Q: The target is Immunity protein 30 of a polymorphic toxin system, from an unclassified Streptomyces.

Target sequence: MKGRDEVTEAADGAEREQAGPTASALVRDLIRECFPAQREVILALEEDEREYADSVNRPAAEVGAYTLISEVFVDEVLKPLLDSVPLDEELANRCAYFLERLLELGSHSPFIKEMTSIRVTDQLLGYPENWEKLRPHAGELLQREVRERRVHYTGPFPV

Starting minibinder: DLKEELKELFELLKNSTDLDEAFRIASMIIKVFKKLYPGVSPSFIQELRMVLAEFIIKNVEKKRKKAKKKKK

Co-folded model of the target and the binder:
């Protein structure tokens, strides 16, 4: 009886997991893991989402993946890191780790892969001076991603 | 027909109030655009993605702020 119940739960869990976590949930959970100091920023975004939902008489939705990447990671972590003097090497390492994990998620989610390219690689790491700050910490997926995106650009991003 | 599909996707994009939705629509726009113009360069597609991204971020923010003002 134990083996049957475990097999049944595993099958149900697999089907629920295939239909379960959204791109938003995966991104939110990864940000919480890598940047626990951003808890209050995430809570503020959740409050903003509830306020918007109320203003249009709809149930509140979860904070979207593009909002999380843009307003929590890029604006509050990556850009400040890239502007810091001297560079916070520990935070640089965590950003590279986060991006490597995000690209791992992207191998199974074209949405997350495209989001990472649009919001991080194309916009920030396409600039050589920004990339050089992360390159010592970058894993294979991040190095490949930056290399592949730079092939399509003949120069650095403007601004 | 592809031109009509592209126009419909652009209208959906303009009316979107959610970034994830808008970027999914943009991904579809890129796919339809490539079918309509199969010789288009990868550099042009990348420029189009960046222009769409800038529009989406500004447009969604504008629409969400406008909706909050109407309620208030």

A: Every structure and outcome here is a model's prediction rather than a measurement.

Q: Should swapping the binder's Asp20 to Tyr, Arg49 to Gly and Lys68 to Arg make it bind worse?

A: Yes, far worse by prediction. Asp20 hydrogen-bonds to target Ser24 and the backbone of Ala65 and Tyr66, which a bulky ring may be unable to do. The variant has no reliable pose to confirm this. The starting design remains the template, meaning the best so far.

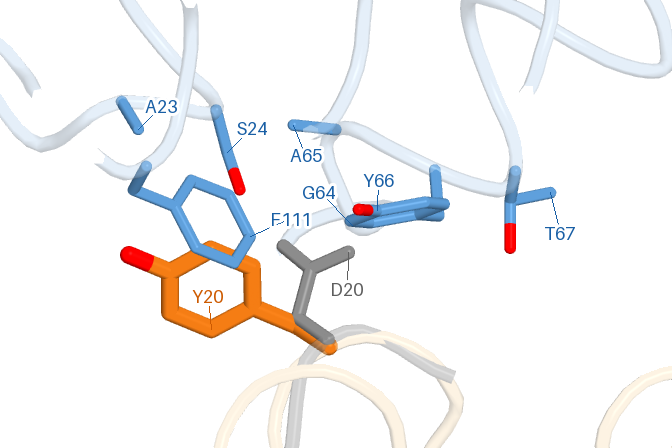
Asp20 to Tyr laid onto the starting pose, with the old side chain gray, the new one orange and target residues including Ser24, Ala65 and Tyr66 blue. Only one of the repeated predictions is pictured each time, with dashes for its possible hydrogen bonds; the description keeps to bonds found in a majority of the models.

Q: Do Met50 to Tyr, Ala53 to Ser and Lys68 to Ile strengthen, weaken or preserve binding?

A: They strengthen predicted binding, and all three enter the template. Position 50 trades target Tyr153 for Gln123 and Phe157. Ala53 only grazes target Ile118, whereas serine's hydroxyl bonds to target Gln123. Ile68 keeps the packing against target Tyr52 and adds Glu51. Together these apparently outweigh binder Gln46 losing its bond to target Asp122.

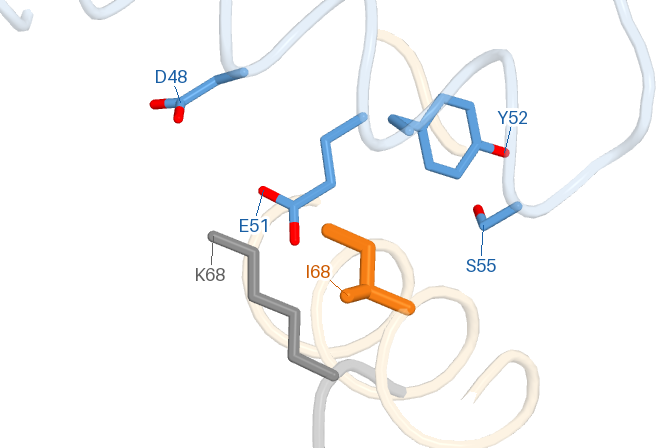
Lys68 to Ile, with target Glu51, Tyr52 and Ser55.

Q: Claim: Leu12 to Glu, Glu21 to Ile and Ser27 to His make a better binder. Agree or disagree?

A: Disagree; it is predicted to bind worse. Glu12 gives up leucine's packing against target Gly3 and Arg4, and Ile21 loses a faint contact with target Thr8. His27 keeps serine's hydrogen bond to target Glu114, but binder Arg49 loses its salt bridge there, perhaps crowded by the ring.

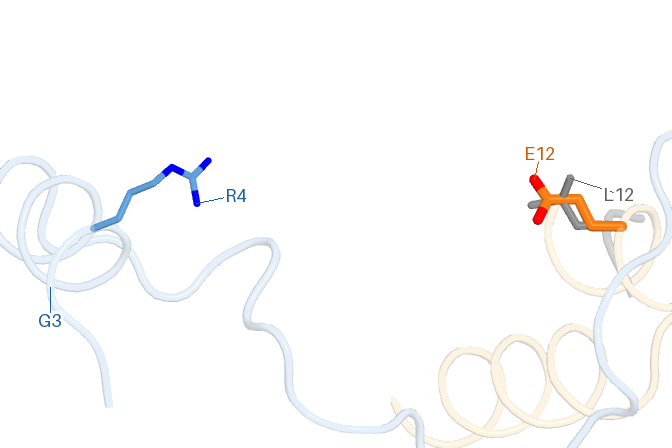
Leu12 to Glu, with target Gly3 and Arg4.

Q: Should Ser27 to Arg, Gln46 to Thr, Glu47 to Ala and Ile57 to Leu hurt binding?

A: Yes, predicted binding falls sharply, and no dependable pose emerges. In the template, Ser27 bonds to target Glu114 and Gln46 rests on target Tyr153, while the other two make only light contact. The first two swaps are therefore plausible causes, though neither is isolated.

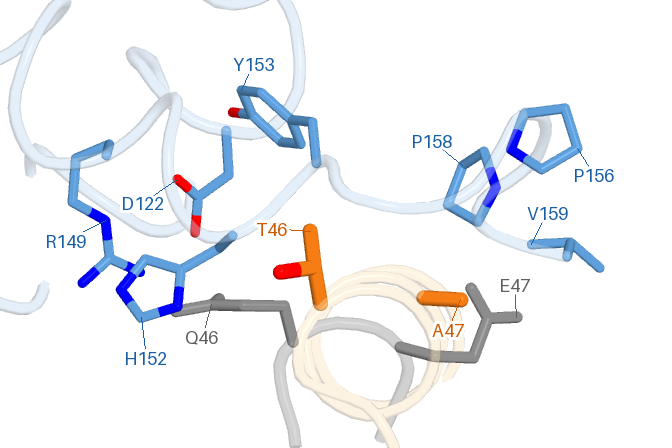
Gln46 to Thr and Glu47 to Ala, with target Asp122, Tyr153 and Pro156.

Q: What is your estimate for Leu12 to Ile with Ile68 to Gln?

A: Modelled binding weakens. Even isoleucine loses leucine's contacts with target Gly3 and Arg4, so shape may matter at position 12. The more polar Gln68 stays on target Tyr52 but exchanges Glu51 for Ser55.

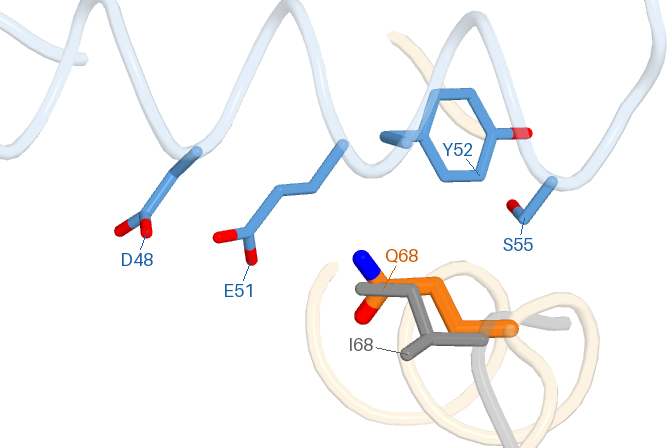
Ile68 to Gln, with target Glu51, Tyr52 and Ser55.

Q: Claim: Asp20 to Glu, Glu21 to Asp and Ile25 to Ala improve on the template. Agree?

A: Disagree; expected binding is much worse, and the pose is uncertain. Charge is unchanged, but glutamate's extra carbon could misplace the group that bonds to the target backbone. Alanine may also forfeit Ile25's packing against target Val7.

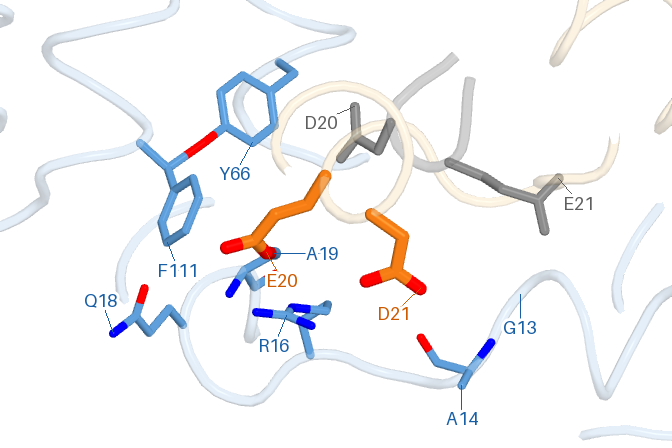
Asp20 to Glu and Glu21 to Asp, with target Arg16, Tyr66 and Phe111.

Q: Should a design with Asp20 to Ser, Arg24 to Tyr and Tyr50 to Phe bind worse?

A: Yes, far worse in the model. Ser20 loses the backbone bonds to target Ala65 and Tyr66, and binder Ser27 loses its bond to target Glu114. Position 24 leaves target Phe111 for Ala10, Ala11 and Ala14, while Phe50 keeps tyrosine's partners. New bonds to target Thr8 and Arg119 apparently fail to compensate.

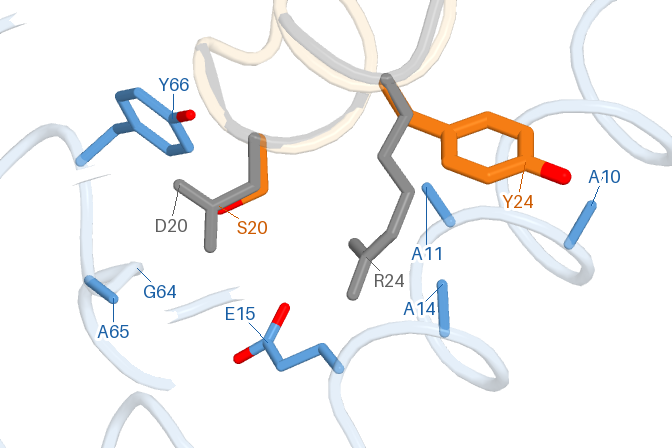
Asp20 to Ser and Arg24 to Tyr, with target Ala10, Ala11, Ala65 and Tyr66.

Q: Do Phe23 to Trp, Ser43 to Pro, Glu54 to Asp and Arg64 to Lys strengthen, weaken or preserve binding?

A: They weaken it greatly, by this estimate, leaving no trustworthy pose. Tryptophan may overfill Phe23's place against target Tyr66 and Ile118. Lysine may not reproduce Arg64's salt bridge to target Glu49 and packing on Tyr52, and proline could disturb the binder's third helix.

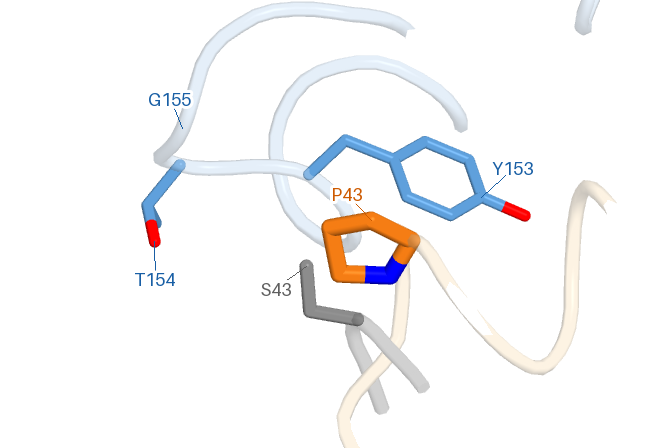
Ser43 to Pro, with target Tyr153, Thr154 and Gly155.

Q: Claim: Leu19 to Ala, Asp20 to Gln and Glu47 to Leu give a better binder. Agree?

A: Disagree; predicted binding is about equal, so the template stays. Ala19 loses most of leucine's packing against target Tyr66 and Thr67, Gln20 has no steady partner, and position 47 remains peripheral. The binder shifts, gaining contacts with target Ile118, Arg119 and Asp122 that may offset the losses.

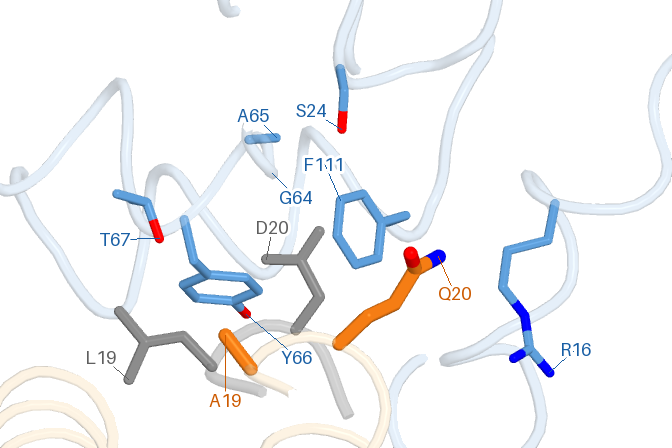
Asp20 to Gln and Leu19 to Ala, with target Ala65, Tyr66 and Thr67.

Q: Should Gln46 to Trp with Ser53 to Ile bind worse than the template?

A: Yes, the computed drop is large. Position 46 moves from target Tyr153 to Ile118, Arg149 and His152. Ile53 also packs against target Ile118 but cannot make serine's bond to Gln123. Added hydrophobic bulk seems a poor substitute for this polar pair.

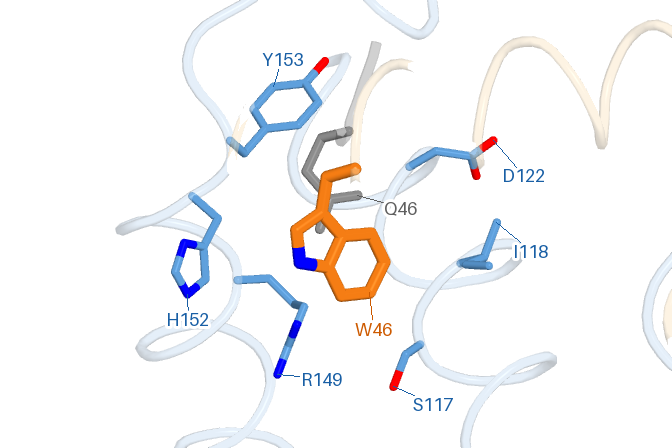
Gln46 to Trp, with target Ile118, Arg149, His152 and Tyr153.

Q: How do you expect Phe23 to Asp, Ile57 to Leu and Ile68 to Gly to affect binding?

A: They weaken it severely in the prediction, and the binder cannot be placed with confidence. Aspartate would put a charge where Phe23 meets target Tyr66 and Ile118, probably a costly burial. Glycine removes the side chain lying against target Glu51 and Tyr52.

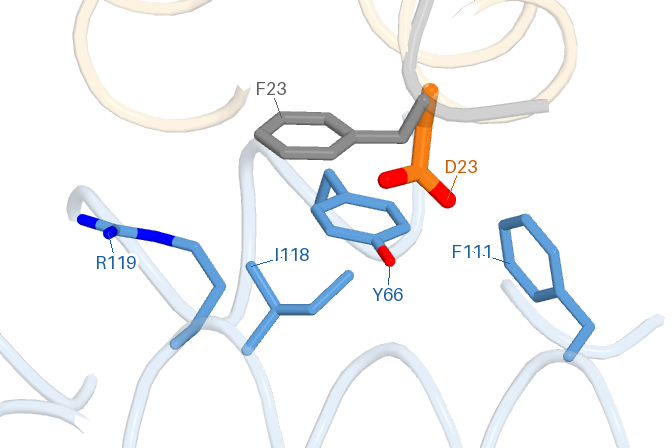
Phe23 to Asp laid onto the template's pose, with target Tyr66, Phe111 and Ile118.

Q: Claim: Asn15 to Glu, Arg24 to Tyr, Ala26 to Tyr and Glu61 to Lys improve binding. Agree?

A: Agree, it is predicted to bind better, and all four join the template. Two positions without steady partners gain them: Tyr26 reaches target Ile118, and the reversed charge at 61 forms a salt bridge with target Glu71. Position 15 goes from brushing target Arg4 to a backbone hydrogen bond with it, and position 24 trades target Phe111 for Ala10 and Ala11. This step cannot apportion the credit.

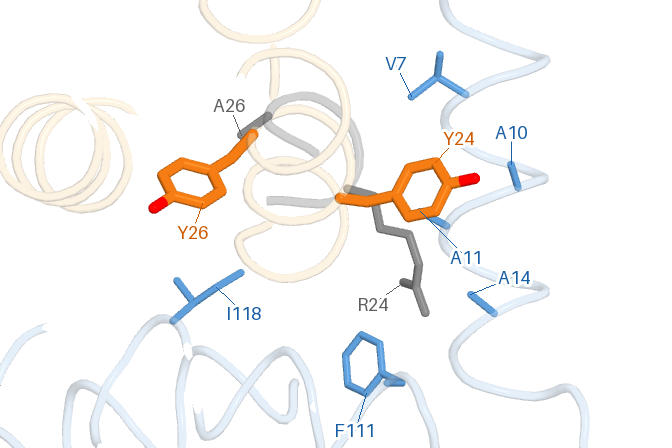
Arg24 to Tyr and Ala26 to Tyr, with target Ala10, Ala11, Phe111 and Ile118.

Q: Should Glu15 to Ile with Arg49 to Lys bind worse?

A: No, it is expected to bind better and becomes the template. Lys49 keeps arginine's salt bridge to target Asp122 without the close approach to target Arg149, plausibly easing repulsion. Ile15 loses the bond to target Arg4, and contacts with target Val7 and Thr8 disappear, but binder Tyr26 and Ser53 both pick up bonds to target Gln123.

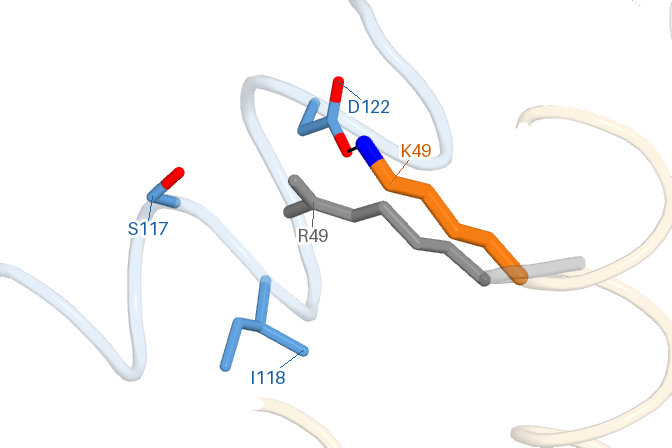
Arg49 to Lys, with target Ser117, Ile118 and Asp122.

Q: Do Glu5 to Lys, Asp20 to Pro and Gln46 to Asn strengthen, weaken or preserve binding?

A: They weaken it greatly, by this estimate. Proline cannot supply aspartate's bonds to the target backbone, and the shorter Asn46 loses target Tyr127 and Tyr153. The pose shifts, taking binder Leu19 off target Tyr66 and Thr67. Position 5 has no steady contact either way.

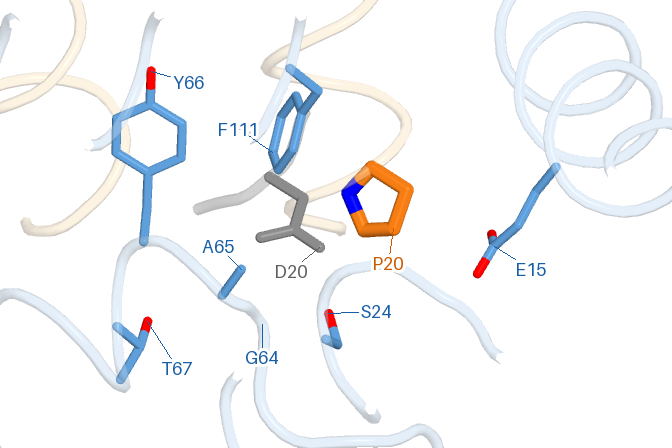
Asp20 to Pro, with target Glu15, Ala65 and Tyr66.

Q: Claim: Leu19 to His with Tyr26 to Phe beats the template. Agree?

A: Disagree; modelled binding is worse. His19 loses leucine's close packing against target Tyr66 and Thr67. Phe26 lacks the hydroxyl that bonds to target Gln123 and only skims Ile118. The binder shifts, gaining polar contacts elsewhere, but its Asp20 lets go of target Tyr66 and Phe111.

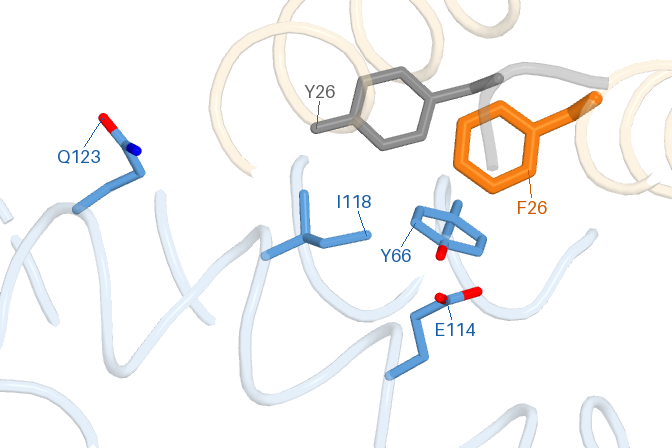
Tyr26 to Phe, with target Tyr66, Ile118 and Gln123.

Q: Should Asp20 to Phe, Phe23 to Ala, Tyr24 to Phe and Gln46 to Phe reduce binding?

A: Yes, drastically by prediction, with no reliable pose. Phenylalanine cannot make the side-chain hydrogen bonds of Asp20 or Gln46, and Ala23 lacks the ring that meets target Tyr66, Ile118 and Arg119. Tyr24 has no steady contact in this template, so its swap probably matters less.

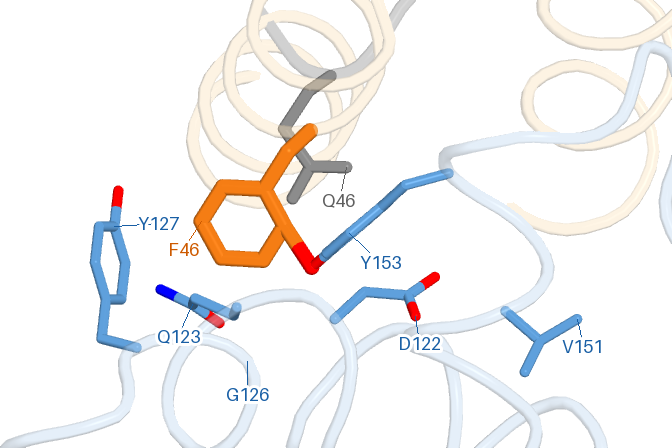
Gln46 to Phe, with target Asp122, Tyr127 and Tyr153.

Q: Which design is best overall?

A: The one carrying Asn15 to Ile, Arg24 to Tyr, Ala26 to Tyr, Arg49 to Lys, Met50 to Tyr, Ala53 to Ser, Glu61 to Lys and Lys68 to Ile. It is predicted to bind far better than the start, with a confidently modelled interface.

Final sequence: DLKEELKELFELLKISTDLDEAFYIYSMIIKVFKKLYPGVSPSFIQELKYVLSEFIIKNVKKKRKKAIKKKK

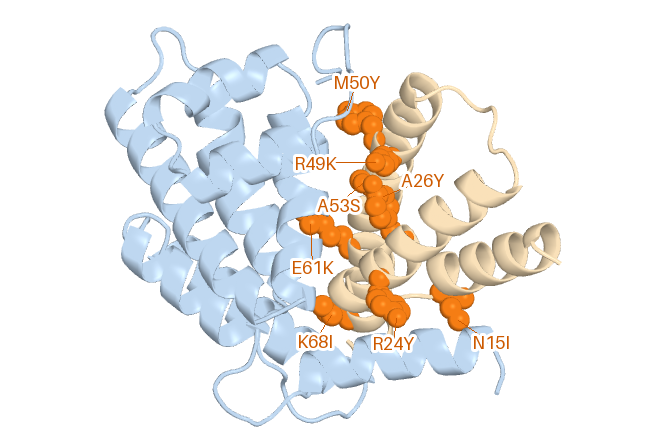
The final complex, with the target pale blue, the binder pale orange and side chains that differ from the start as orange spheres.

Q: What does this target want from a binder?

A: On the binder's second helix, the predictions favor hydrophobic Leu19 and Phe23 against target Tyr66, with a short acid, Asp20, bonding to the backbone of target Ala65 and Tyr66. They also favor hydroxyls on Tyr26 and Ser27, facing target Gln123 and Glu114 respectively.

On the third helix, they favor polar Gln46 for target Tyr127 and Tyr153, and small Ser53 for target Gln123. Positive Lys49, Lys61 and Arg64 pair with target Asp122, Glu71 and Glu49. The Tyr50 ring rests against target Pro158, while nonpolar Ala67 and Ile68 cover target Tyr52.

The predictions argue against replacing binder Phe23, Ser27 or Gln46, since every step that does so fares worse. Replacing Asp20 accompanies a large loss except in one repositioned design carrying glutamine. Because the swaps always come in groups, each single-position preference remains an inference.